Client: Which surface of the target does this antibody Fv cover?

Consultant: A patch of helix, strand and loop, mixing acidic and hydrophobic side chains, on a Microbacteriaceae protein of the polyketide cyclase/dehydrase and lipid transport family. All structures and outcomes here are model predictions, and experiments might disagree.

Client: The target is: MIEIARVTRTSTAPGSRFFERWCDLPSHPEWAPSMEYFVLDGPFALGATGRSRAVGGAETRFTVTRVGPGWSYADTTDLDGASLTVLHEAVDGEHGTTVTLTGLLDGDPAAVPGEALRVAFERDLESLTALLESVSPA

The starting design is: VH: QVQLVQSGAEVKKPGSSVKVSCKASGYIFRNYAMHWVRQAPGQGLEWIGYIIPLLDKTEYNQNFKDKATITADESTNTAYMELSSLRSEDTAFYFCARETFAFDYWGQGTTVTVSS VL: DIQLTQSPSSLSASVGDRVTMSCKSSQSLSDRYDILNYLAWYQQKPGKAPKLLIYWASYLQSGVPSRFSGSGSGTDFTLTISSLQPEDIATYYCHQNSNGSTFGGGTKLEIK

Computed backbone of the complex, before any changes:
Amino acid sequence: MIEIARVTRTSTAPGSRFFERWCDLPSHPEWAPSMEYFVLDGPFALGATGRSRAVGGAETRFTVTRVGPGWSYADTTDLDGASLTVLHEAVDGEHGTTVTLTGLLDGDPAAVPGEALRVAFERDLESLTALLESVSPA
Amino acid sequence: QVQLVQSGAEVKKPGSSVKVSCKASGYIFRNYAMHWVRQAPGQGLEWIGYIIPLLDKTEYNQNFKDKATITADESTNTAYMELSSLRSEDTAFYFCARETFAFDYWGQGTTVTVSS
Amino acid sequence: DIQLTQSPSSLSASVGDRVTMSCKSSQSLSDRYDILNYLAWYQQKPGKAPKLLIYWASYLQSGVPSRFSGSGSGTDFTLTISSLQPEDIATYYCHQNSNGSTFGGGTKLEIK
Repeated sequence: MIEIARVTRTSTAPGSRFFERWCDLPSHPEWAPSMEYFVLDGPFALGATGRSRAVGGAETRFTVTRVGPGWSYADTTDLDGASLTVLHEAVDGEHGTTVTLTGLLDGDPAAVPGEALRVAFERDLESLTALLESVSPA
Repeated sequence: QVQLVQSGAEVKKPGSSVKVSCKASGYIFRNYAMHWVRQAPGQGLEWIGYIIPLLDKTEYNQNFKDKATITADESTNTAYMELSSLRSEDTAFYFCARETFAFDYWGQGTTVTVSS
Repeated sequence: DIQLTQSPSSLSASVGDRVTMSCKSSQSLSDRYDILNYLAWYQQKPGKAPKLLIYWASYLQSGVPSRFSGSGSGTDFTLTISSLQPEDIATYYCHQNSNGSTFGGGTKLEIK
């Protein structure tokens, strides 16, 4: 399993808000420019499966492979000859929340170009941080 | 803001069928499971089943497997539940509900009355 | 076939009281790693749809007053109202979504 992309950003929004949005998989197209859709086969749970499609890509199958309540989420996508795990982490700190997306590839190293994934992570995380940093509900 | 608006009350004879609608707004309808729940007068809540519109995937409570048919129309953001072979014990309130981590938004309910 | 048993079936308390009610599951509602518990609590007033209070056993739904809390894991769960208010008169249901969906029989809460 090889790290092929990592993006880090700080935010004034609490980590729990990132966690909630990441786990609300069907909502991802509202804020993740890289995604056409996420849909679960049933209720959200660790080990739950579903289907997803990146913009311009084919439909793939994924599994929810990590849930760290309030701070971490991961899914693992089945690709032909490989699997991609996207680890999502939001760690609250003294100077704000550190938010990290990490792409981990197992199998054929040509299955996912790391630079393309890094660019997608940058855009998705920029969009999500902007959404969560907007004026809080009264 | 998420809103689920259900069709109006129905009065039906035993042996007939009824189709209840639930129109969704304020979210990506096709990506979320939509559930149906019934509540007989003075009784508790009973889960019927769900549909995930994008997948055209349904799952039913065993007790409703031959009673209920759940469908969705993505073009109108509307879920439907049809009950067949109505009996007096099918008299109840019927709710639709969206699932995220639990049933976070509910329709207002539809009364179905089955009387001879 | 997961069954949920709520107790008591009815409960009477005074404004300002701490109120607790129980939900017991016939099977564990936790994932295999004991991270999440797939148990929710709803409030229902007569003639109205249920309102989500708590999801994943202990997570407070947005807009729900902080006097509501949920606790427990595995098979034993509790809903607590720290200081009962007049508007809390309702029936409360637990719900599992670990395997299919099941509701408990409800706890009817009344004010003395």

Consultant: Numbering is sequential along each chain. Binder residues carry VH or VL; the rest are the target's.

Client: How would VH Y50N + VH I52V + VL D31Q fare against the start?

Consultant: Likely better, making it the parent. VH 50 stops grazing D41, as does VH 52, while VL 31 still brushes L46. VL D34 gains packing on L46 and VL L36 on P69, which may help, though no edit is isolated.

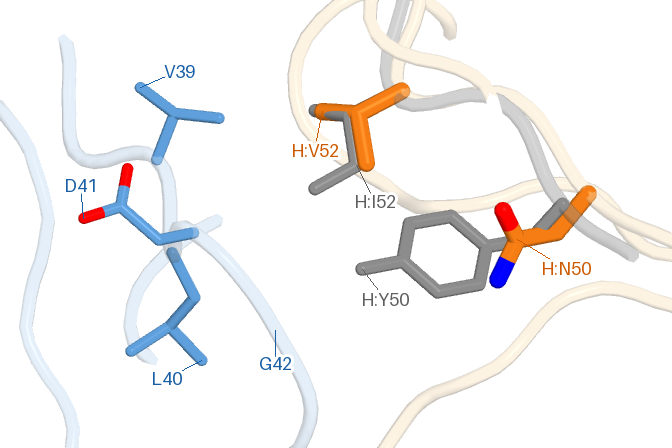
VH I52V and VH Y50N beside V39, L40, D41 and G42, with old side chains gray, new ones orange and target residues blue. Each close-up shows one of several predicted models, with close polar atoms joined by dashes; the description keeps to bonds found in a majority of the models.

Client: Does VH Y32K + VL S62Q + VL S98N bind less well than the parent?

Consultant: Yes, far less well, the prediction says, with no reliable pose. VH Y32 hydrogen-bonds to D24 and the S27 backbone and rests on P26, whereas both serines are peripheral, so losing the tyrosine is the likeliest cause.

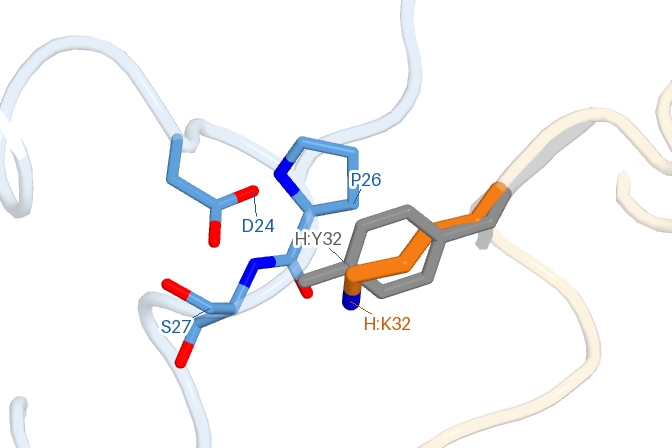
VH Y32K laid onto the parent's pose, near D24, P26 and S27.

Client: Is complex formation favoured or disfavoured by VH V52I + VH T100R + VL I35V?

Consultant: Favoured, as modelled, so this becomes the parent. Where threonine only skims D24, VH R100 forms salt bridges with E20 and D24, plausibly suiting this acidic helix and loop. The restored VH I52 packs against D41, and VL 35 keeps P69.

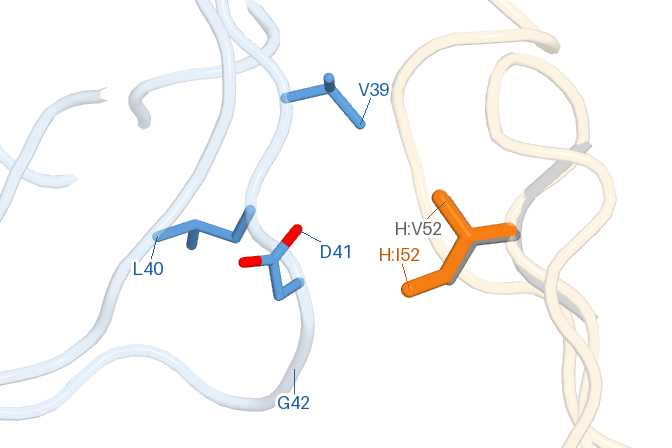
VH V52I beside V39, L40, D41 and G42.

Client: Does VH N31A + VH Y32R make a weaker binder?

Consultant: No, a stronger one by prediction, and the new parent. Both positions give up hydrogen bonds but stay on P26. VH R32 forms a salt bridge with D24, and VH R30 gains one with E36, perhaps outweighing VH R100's loss of E20 and VH L54's loss of V39.

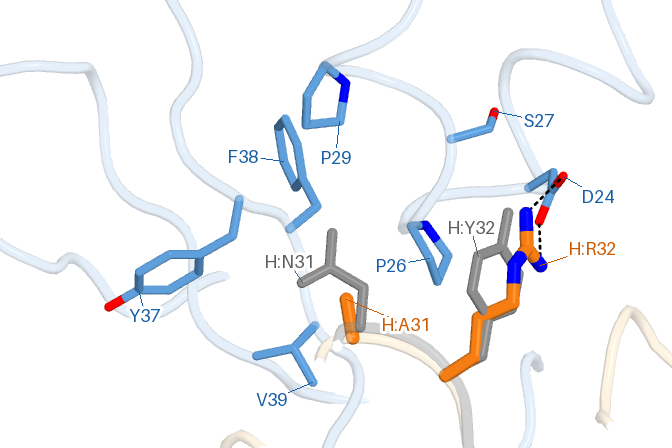
VH Y32R and VH N31A with D24, P26, S27, P29 and Y37 to V39.

Client: Is the binder worse after VH R32Y + VH L54A?

Consultant: Yes, it is predicted to bind worse. Tyrosine swaps the D24 salt bridge for hydrogen bonds, VH A54 touches V39 instead of Y37, and VH R30 loses E36.

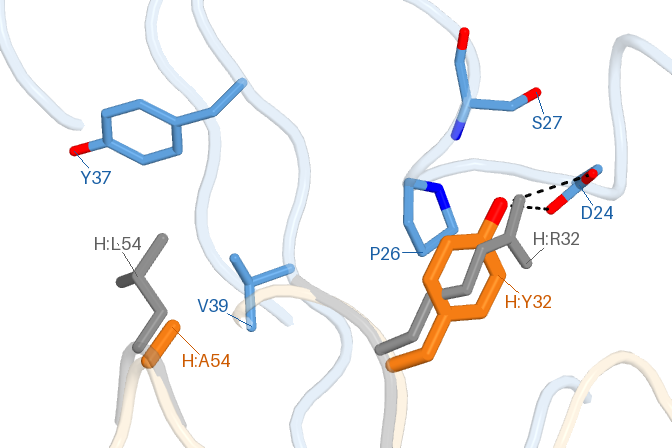
VH R32Y and VH L54A with D24, P26, S27, Y37 and V39.

Client: With VH R32Y + VH E99Q + VL Q31D, does it become less sticky?

Consultant: No, the model finds it about equally sticky, and the parent stays. Tyrosine again hydrogen-bonds to D24, VH Q99 settles against P43, VH R100 regains E20, and VL 31 remains marginal. This points to VH L54A in the previous trial, although compensation here is possible.

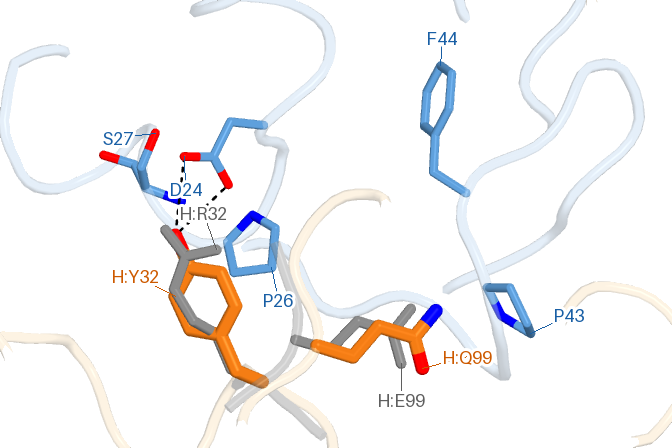
VH R32Y and VH E99Q with D24, P26, S27, P43 and F44.

Client: How would VL Y33I + VL Y55N compare?

Consultant: Likely on par with the parent, which stays. VL 33 has no lasting contact either way. The shorter VL N55 loses the framework tyrosine's hydrogen bond to E20, which therefore seems dispensable.

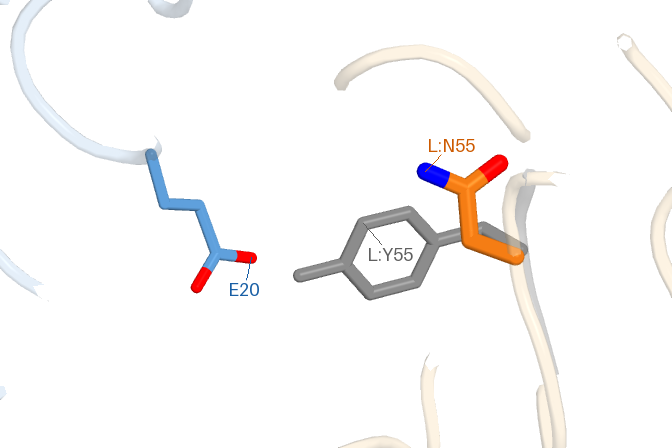
VL Y55N near E20.

Client: Does VH L55F + VL D34Y + VL S62Y bind less well?

Consultant: Yes, less well in the model. VH F55 keeps leucine's partners, V39 and R51, both tyrosines lose faint contacts, and VH A31 leaves P26. These changes reveal no clear culprit.

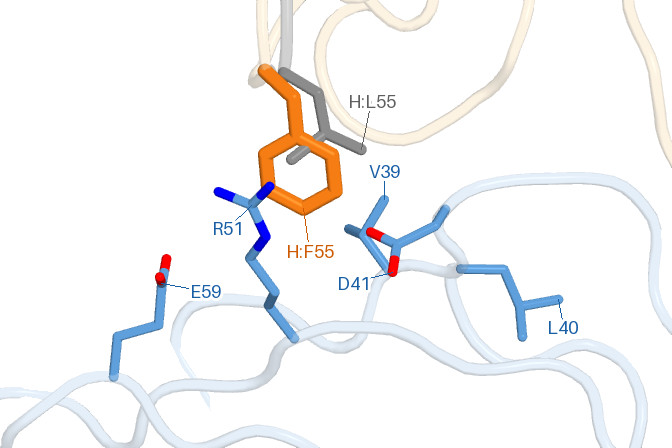
VH L55F with V39, L40, D41, R51 and E59.

Client: Does VH R32A + VH R100N favour or disfavour the complex?

Consultant: The prediction strongly disfavours it, yielding no dependable pose. Both arginines pairing with D24 give way to short, neutral residues, suggesting that this acid anchors the interface.

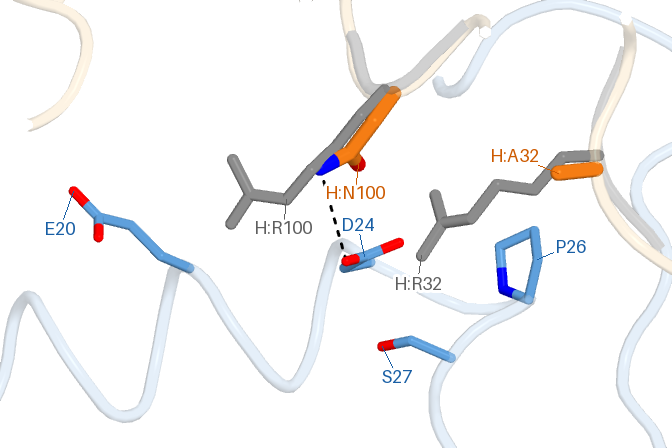
VH R100N and VH R32A with E20, D24, P26 and S27.

Client: Does VH R30Y + VL W56F + VL N97Y weaken binding?

Consultant: Yes, it is computed to be much weaker, and the pose shifts. VH 30 loses its E36 salt bridge, VL 97 its light touch on P43, and VL 56 its packing on F19, C23 and F44. Phenylalanine may be too small to span that hydrophobic patch.

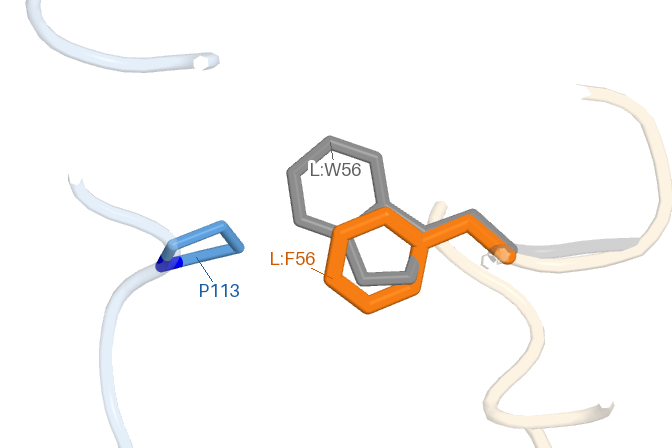
VL W56F near P113, with the old binder laid onto the new pose.

Client: Is it a worse binder after VH I52F + VH L54N + VL Y55Q?

Consultant: Yes, far worse by prediction. VL Q55 preserves the E20 hydrogen bond, but VH 52 moves from D41 to G42 and VH 54 from Y37 to V39. VH CDR1 loses P26, P29 and E36, and VH R100 regains E20 but nears the like-charged R21. The CDR2 edits may unseat the neighbouring loop.

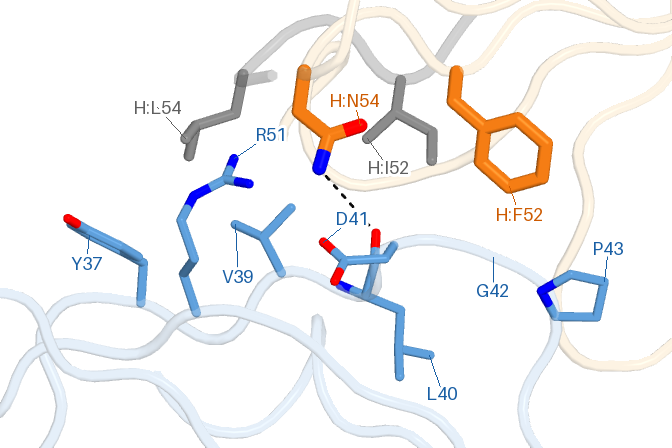
VH I52F and VH L54N with Y37, V39 to P43 and R51.

Client: Is VH R30L + VH L55N less sticky?

Consultant: Yes, it is expected to be. Leucine cannot form the salt bridge with E36, and the small, polar asparagine no longer lies against V39 and R51. Either loss could matter.

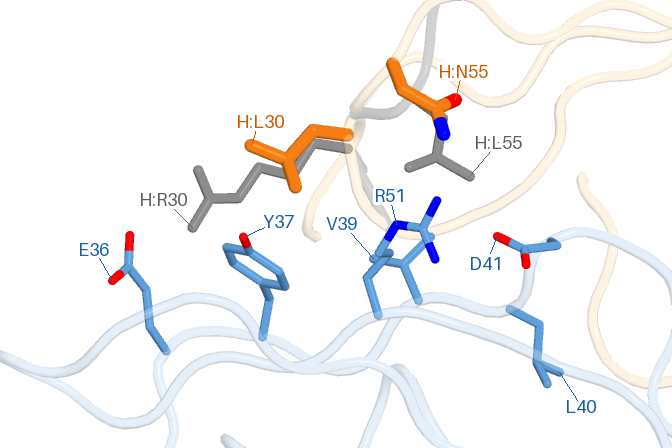
VH L55N and VH R30L with E36, Y37, V39 to D41 and R51.

Client: How would VH L55P + VL Y38W + VL Y59H fare?

Consultant: Likely far worse, with no trustworthy pose. In the parent these positions pack on V39 and R51, on A45, and on E20, respectively. Proline could distort the loop or tryptophan crowd A45, but the effects are inseparable.

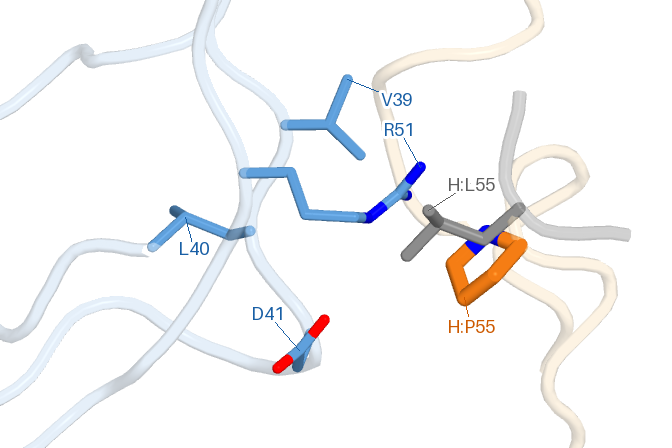
VH L55P with V39, L40, D41 and R51.

Client: Does VH I28R + VH L54G + VL L36W bind less well?

Consultant: Yes, much less well, as modelled. VH 28 keeps P29, but glycine has no side chain to offer Y37, VL 36 trades V67 for F19, and VH R30 loses E36. Each replacement of VH L54 accompanies that last loss, so the leucine may help position the arginine.

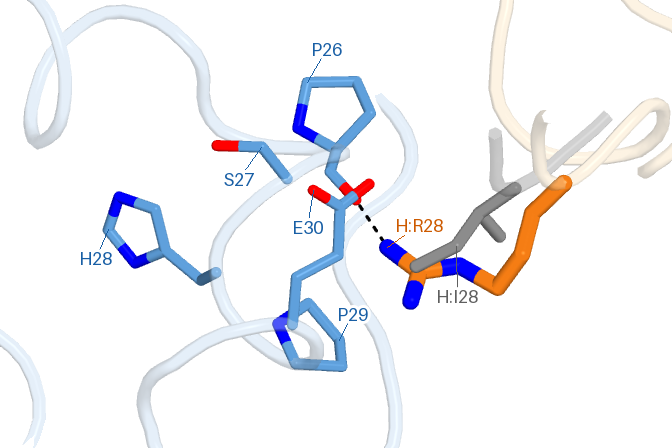
VH I28R with P26, S27, H28, P29 and E30.

Client: Is the complex favoured or disfavoured by VH I28W + VL D34F?

Consultant: Heavily disfavoured, in the prediction. VH W28 leaves P29 for Y37, and the neighbouring contacts with E36 and P26 disappear, perhaps displaced by its bulk. VL 34 remains a glancing contact.

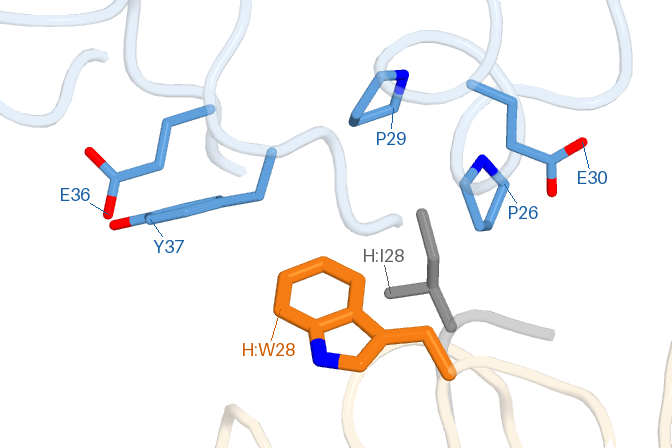
VH I28W with P26, P29, E30, E36 and Y37.

Client: Does VH L55F + VL W56V make it weaker?

Consultant: Yes, predicted to be far weaker, without a credible pose. VH F55 retains V39 and R51 in an earlier trial, so suspicion falls on valine being too small to cover F19, C23 and F44.

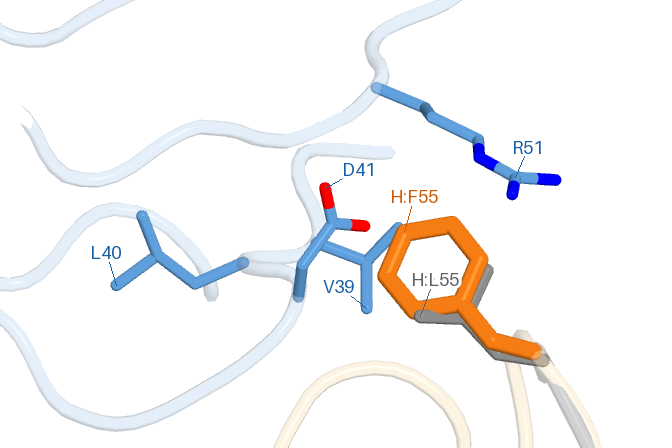
VH L55F laid onto the parent's pose, near V39, L40, D41 and R51.

Client: Which design is best overall?

Consultant: The parent from the fourth trial, carrying VH N31A + VH Y32R + VH Y50N + VH T100R + VL D31Q + VL I35V. It is predicted to bind far better than the start, with a confidently modelled interface.

Its sequence is: VH: QVQLVQSGAEVKKPGSSVKVSCKASGYIFRARAMHWVRQAPGQGLEWIGNIIPLLDKTEYNQNFKDKATITADESTNTAYMELSSLRSEDTAFYFCARERFAFDYWGQGTTVTVSS VL: DIQLTQSPSSLSASVGDRVTMSCKSSQSLSQRYDVLNYLAWYQQKPGKAPKLLIYWASYLQSGVPSRFSGSGSGTDFTLTISSLQPEDIATYYCHQNSNGSTFGGGTKLEIK

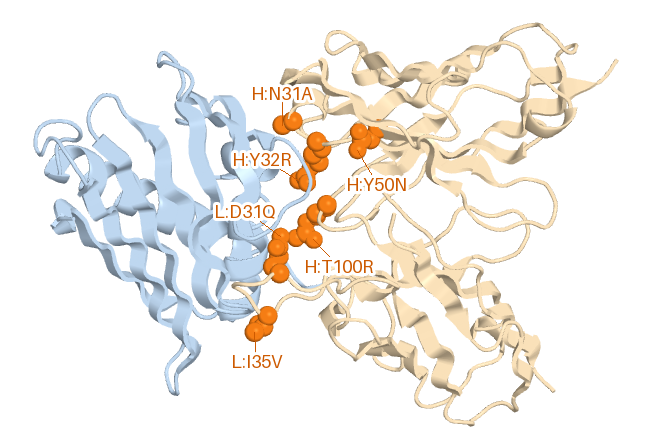
The final complex, with the target pale blue, the binder pale orange and side chains differing from the start as orange spheres.

Client: So what does this target want from a binder?

Consultant: The predictions favour positive charge facing its acids: VH R32 and VH R100 at D24, and VH R30 at E36. Tyrosine can also serve at VH 32. They favour large aromatics, VL W56 and VH F101, over C23 and F44, and aliphatic side chains around them: VH I28 on P29, VH I52 on D41, VH L54 on Y37, VH L55 on V39 and R51, and VL L36 on V67 and P69. VL 33 and VL 55 appear tolerant.

With the caveat that every trial combines edits, they argue against stripping D24 of its partners, shrinking VL W56 or VH L54, replacing VH R30 or VH L55, and adding bulk at VH 28 or VH 52.